The target is Protein yippee-like: TALACMFRRFFCWRAQQSCSSSRASPELSQECPAMVKMTKSKTFQAYLPNCHRTYSCVHCRAHLANHDELISKSFQGSQGRAYLFNSVVNVGCGPAEERVLLTGLHAVADIYCENCKTTLGWKYEHAFESSQKYKEGKFIIELAHMIKDNGWE

The starting minibinder: PLSFFASYSERMMAILGILRERLSDEDFQEFLSRVRRAREEASEEASDFDVFMSVVSDYDFPLN

Every structure and binding outcome here is a computed prediction, not a measurement.

Binder R11 grazes target L102 and G104, while binder L63 rests against target L101 and L102 and shares a backbone hydrogen bond with V100. If we can only afford variants that improve predicted binding, does R11K with L63Q qualify?

Prediction: It doesn't; binding goes down, and no reliable pose emerges. Losing leucine's nonpolar contact may matter, but the two mutations cannot be separated.

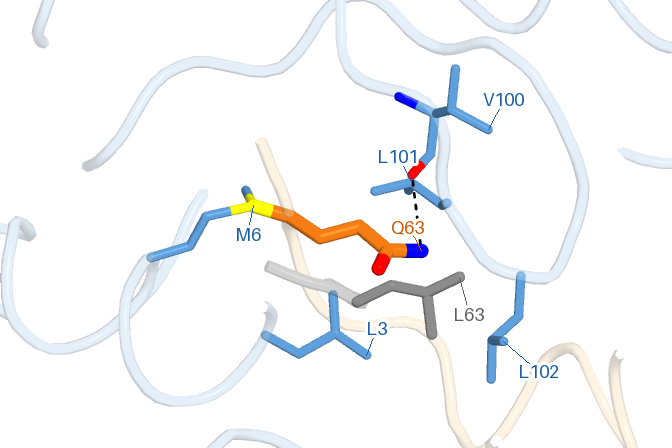
L63Q near target V100, L101 and L102, with the old side chain gray, the new one orange and target residues blue. Each close-up shows one of several predicted models, with close polar atoms joined by dashes; some don't hold up in repeat predictions, and the text doesn't count them.

Binder Y59 brushes target S74 and L102. Binder D60 touches target F75 and L101, hydrogen-bonds to L102, T103 and Y124, and forms a salt bridge with K135. Is the binder expected to be worse than the baseline, our best design so far, after Y59R with D60Q?

Prediction: Yes, it binds far worse and cannot be placed with confidence. Neutral glutamine cannot keep the salt bridge, a plausible cause, though Y59R may contribute.

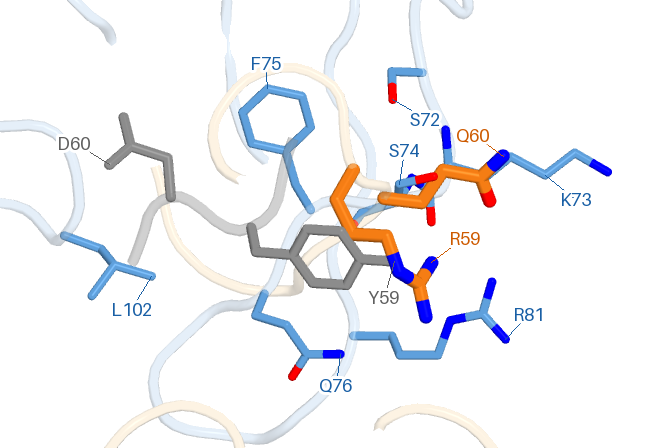
Y59R and D60Q overlaid on the earlier pose, near target S74, F75 and L102.

The backbone of binder S57 hydrogen-bonds to target K135, and binder L63 lies along target V100 to L102. Could you tell me whether S57G with L63R improves modelled affinity?

Prediction: Yes, affinity improves, and this becomes the baseline. G57 keeps the backbone bond, while R63 has no lasting contact. The binder shifts, so its R34 bonds to the target's S74 backbone, its V56 meets target T103, and its D58 rests against target F75. These gains may outweigh the lost leucine contacts.

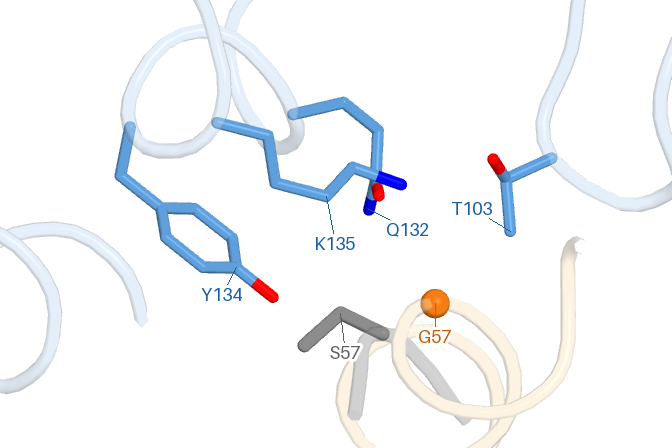
S57G near target T103, Q132, Y134 and K135.

Binder F61 now lies against target Q76, G77, S78 and W122, and binder G57 bonds to target K135. Does G57N with F61I earn a place in our budget?

Prediction: It doesn't; binding drops, and the pose is uncertain. Branched isoleucine may fit poorly where a flat ring sat, or asparagine may crowd position 57.

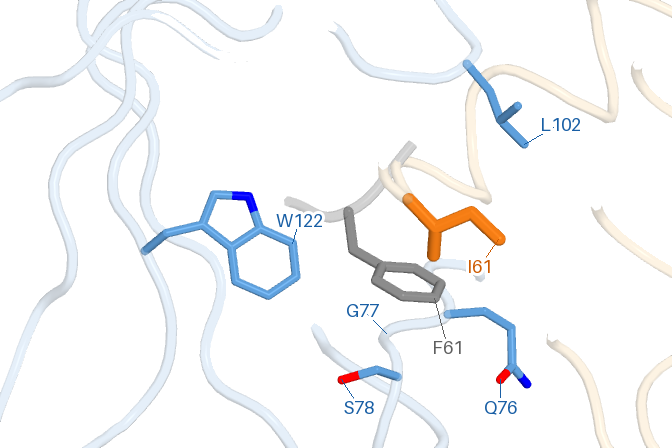
F61I near target Q76, G77, S78 and W122.

Binder Q29, in helix 2, has no stable target contact, and G57 still bonds to target K135. Do Q29E and G57S make a worse binder than the baseline?

Prediction: No, it binds better, and both mutations carry forward. E29 makes no steady contact either, and the restored serine only skims the target around K135. Binder I15 gains contact with target L102, while binder D58 loses a bond to target Y134. These contacts do not clearly explain the gain.

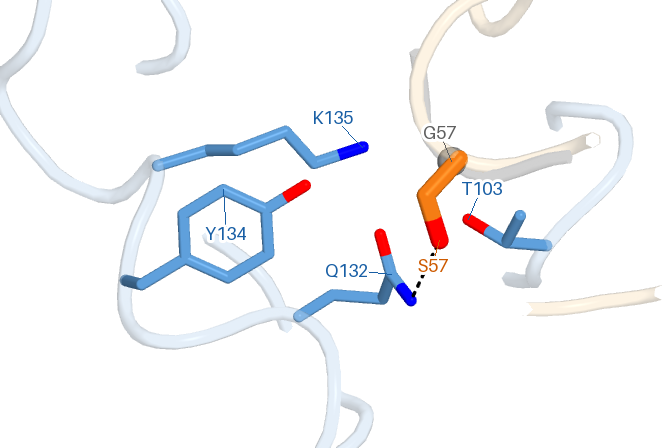
G57S near target T103, Q132, Y134 and K135.

Next to the lightly touching S57 in helix 3, binder D58 contacts target F75 and hydrogen-bonds to S74 and the Q76 backbone. Would S57N with D58K improve computed affinity?

Prediction: No, affinity drops sharply. N57 meets target T103, and K58 loses the S74 bond. In the shifted pose, binder M53 and V56 leave T103 and binder D60 loses its bond to target L102, so asparagine may be displacing its neighbours.

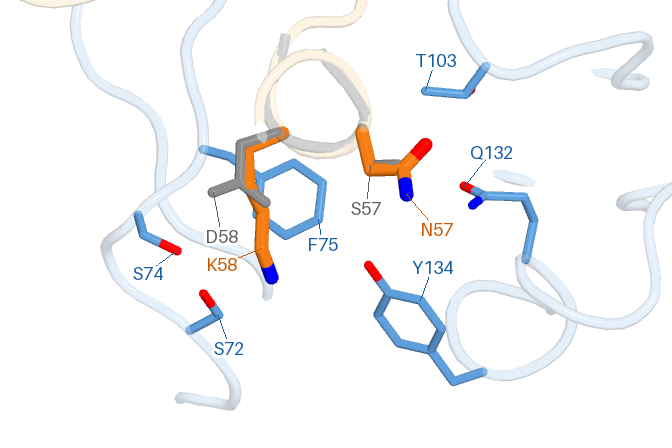
S57N and D58K near target S74, F75 and T103, with the old binder overlaid on the new pose.

Binder F61, in the tail loop, sits against target Q76 to S78 and W122. Is F61Q worth paying for?

Prediction: It is; binding goes up, giving a new baseline. Q61 keeps contact with target G77 and W122 and hydrogen-bonds to the S78 backbone. As the pose shifts, binder S57 gains a bond to target K135. An amide probably suits this target loop because it can bond to backbone as phenylalanine cannot.

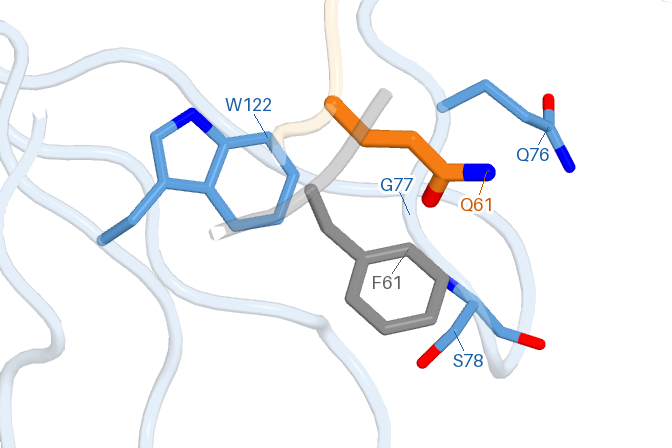
F61Q near target G77, S78 and W122.

Binder R34, in helix 2, bonds to the target's S74 backbone, while binder loop residue S47 has no regular contact. Is the binder worse after R34L with S47H?

Prediction: Yes, it binds far worse, with no dependable pose. Leucine cannot supply arginine's hydrogen bond, but the loop mutation could also be responsible.

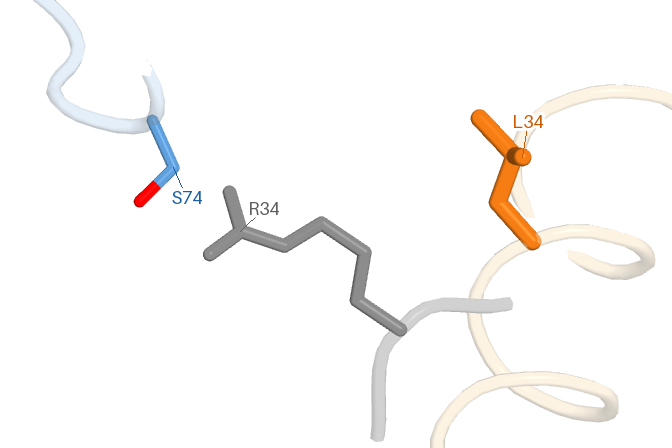
R34L overlaid on the earlier pose, near target S74.

Binder D58 lies against target S74 and F75, bonding to S74 and the Q76 backbone. Can you say whether D58E improves predicted affinity?

Prediction: No, affinity is about steady, so D58 stays. E58 loses the S74 bond, and a shift brings binder R34 near the like-charged target R81. The packing and backbone bond survive, and they may be what counts here.

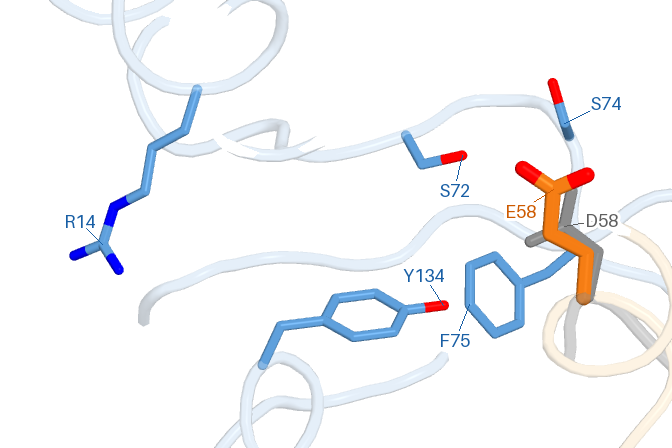
D58E near target S74 and F75.

Binder R11 now bonds to the target's L102 backbone, and binder S57 to target Q132, Y134 and K135. Does R11E with S57N qualify for our budget?

Prediction: It doesn't; binding falls steeply, and the pose is unresolved. Glutamate cannot donate arginine's hydrogen bond, and asparagine may be too large for serine's site.

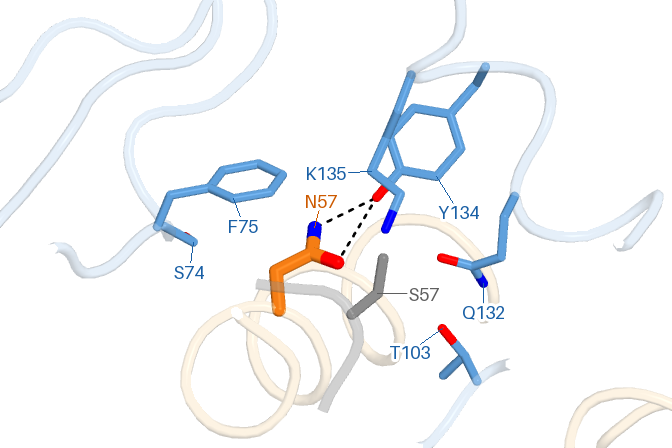
S57N near target Q132, Y134 and K135.

Binder D58 runs along target S74 to Q76, while binder D60 bonds to target L102, T103 and Y124 and pairs with K135. Do D58V and D60M leave the binder worse than the baseline?

Prediction: Yes, it binds much worse and finds no convincing placement. Methionine lacks aspartate's charge and bonding oxygens, a likely cause, though valine may add to the damage.

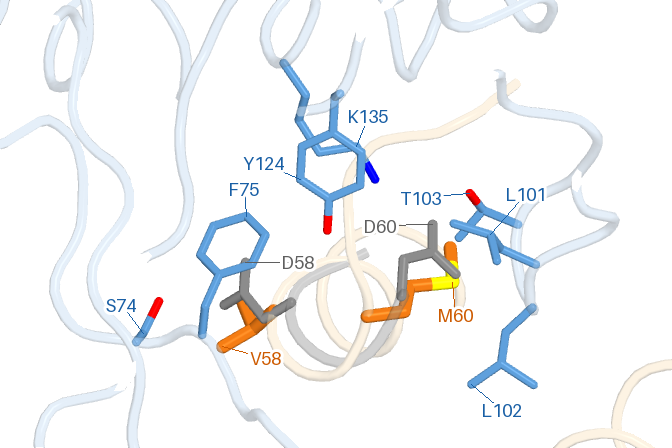
D58V and D60M overlaid on the earlier pose, near target F75, T103 and K135.

Binder M53, in helix 3, leans on target T103. Does M53H improve modelled affinity?

Prediction: No, affinity drops greatly. H53 still touches T103, but the binder moves and its S57 loses bonds to target Q132 and K135. A rigid ring may be unable to settle where flexible methionine does.

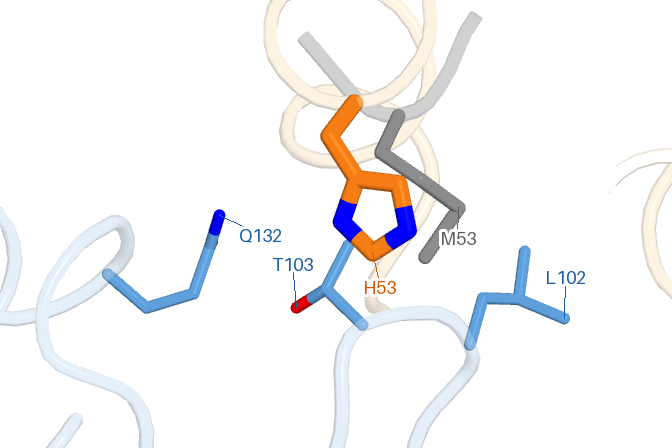
M53H near target L102, T103 and Q132.

Binder R34 bonds to target S74, and binder D60 links target L102, T103, Y124 and K135. Should we spend on R34I with D60E?

Prediction: No; binding goes far down. I34 loses contact, while E60 keeps the salt bridge but loses the L102 bond. Binder S57, D58 and Q61 also shed bonds in the shifted pose, although binder R11 gains a salt bridge with target E129. Charge alone may not suffice at position 60, but R34I clouds that inference.

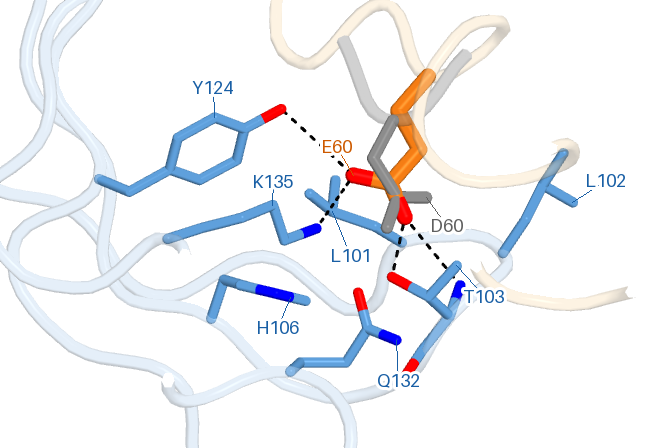
D60E near target L102, T103, Y124 and K135.

Binder S47 sits in a loop with no consistent target partner. Is the binder worse after S47W?

Prediction: Yes, it binds far worse. W47 has no steady partner either, yet the pose shifts and binder S57 loses its bonds to target Q132 and K135. The effect looks indirect, perhaps through the loop's shape.

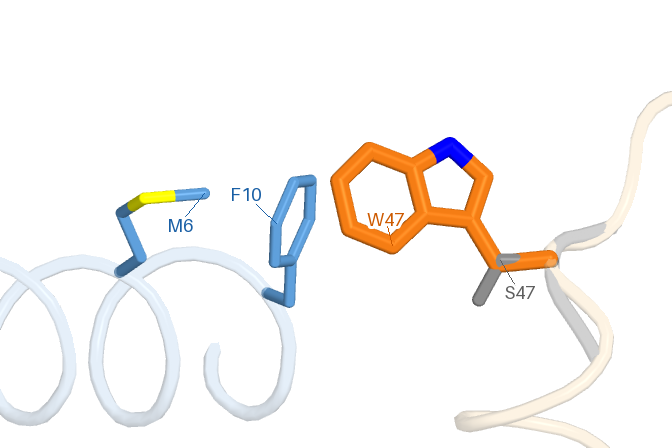
S47W with target M6 and F10, the old binder overlaid on the new pose.

Binder R22, in helix 1, just reaches target L102, while binder D60 bonds to that same target loop and pairs with K135. Would you expect R22W with D60V to improve affinity?

Prediction: No, affinity plunges, and no trustworthy pose remains. Valine cannot reproduce aspartate's polar network, and bulky tryptophan may also interfere.

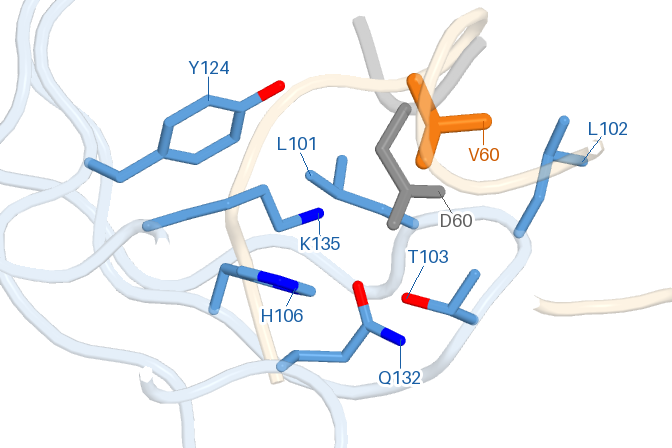
D60V overlaid on the earlier pose, near target L102, T103 and K135.

Binder D58 touches target F75 and bonds to S74 and the Q76 backbone. Does D58K alone merit funding?

Prediction: It doesn't; binding is roughly flat, and the baseline stands. K58 keeps the F75 contact and backbone bond but leaves S74, and binder S57 loses its bond to target K135. Charge seems unimportant at 58, which points to S57N in the earlier S57N and D58K pair, although the baseline then was different.

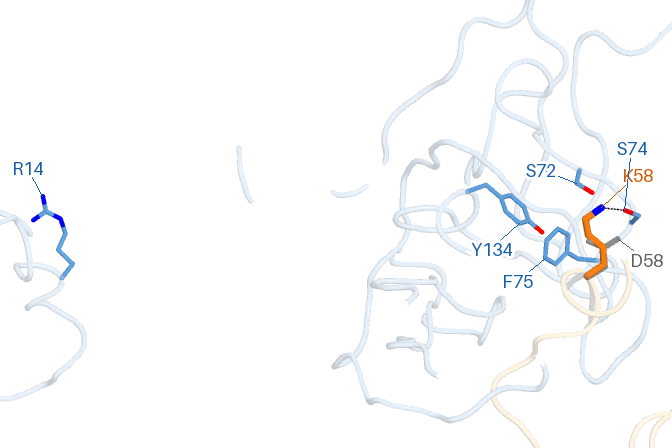
D58K near target S74 and F75.

The overall best design is the F61Q variant, which also carries Q29E and L63R. It has a confidently modelled interface and is predicted to bind far better than the start.

Its sequence: PLSFFASYSERMMAILGILRERLSDEDFEEFLSRVRRAREEASEEASDFDVFMSVVSDYDQPRN

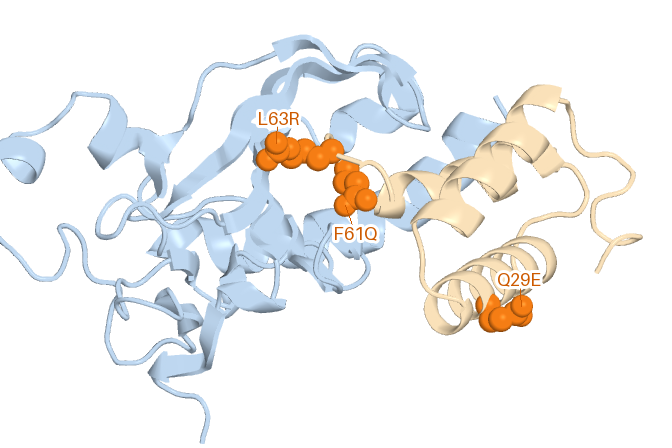
The final complex, with the target pale blue, the binder pale orange and side chains that differ from the start as orange spheres.

So what does this target want? The predictions favor nonpolar side chains around its L102 and T103, supplied by binder I15, I18, L19, M53 and V56, with binder P62 against target V108 and W122. They favor aspartate at 60 to link that target loop with K135, although D60 is never mutated alone. Small, polar serine suits 57, and glutamine at 61 suits the target's S78 backbone. Binder R11 and R34 also donate hydrogen bonds to target backbone, while position 58 pairs through its own backbone and tolerates either charge.

The predictions disfavor histidine at 53 and tryptophan at 47, even though 47 makes no steady contact. On the weaker evidence of paired mutations, they also argue against asparagine at 57 and against replacing binder R11, R34 or D60.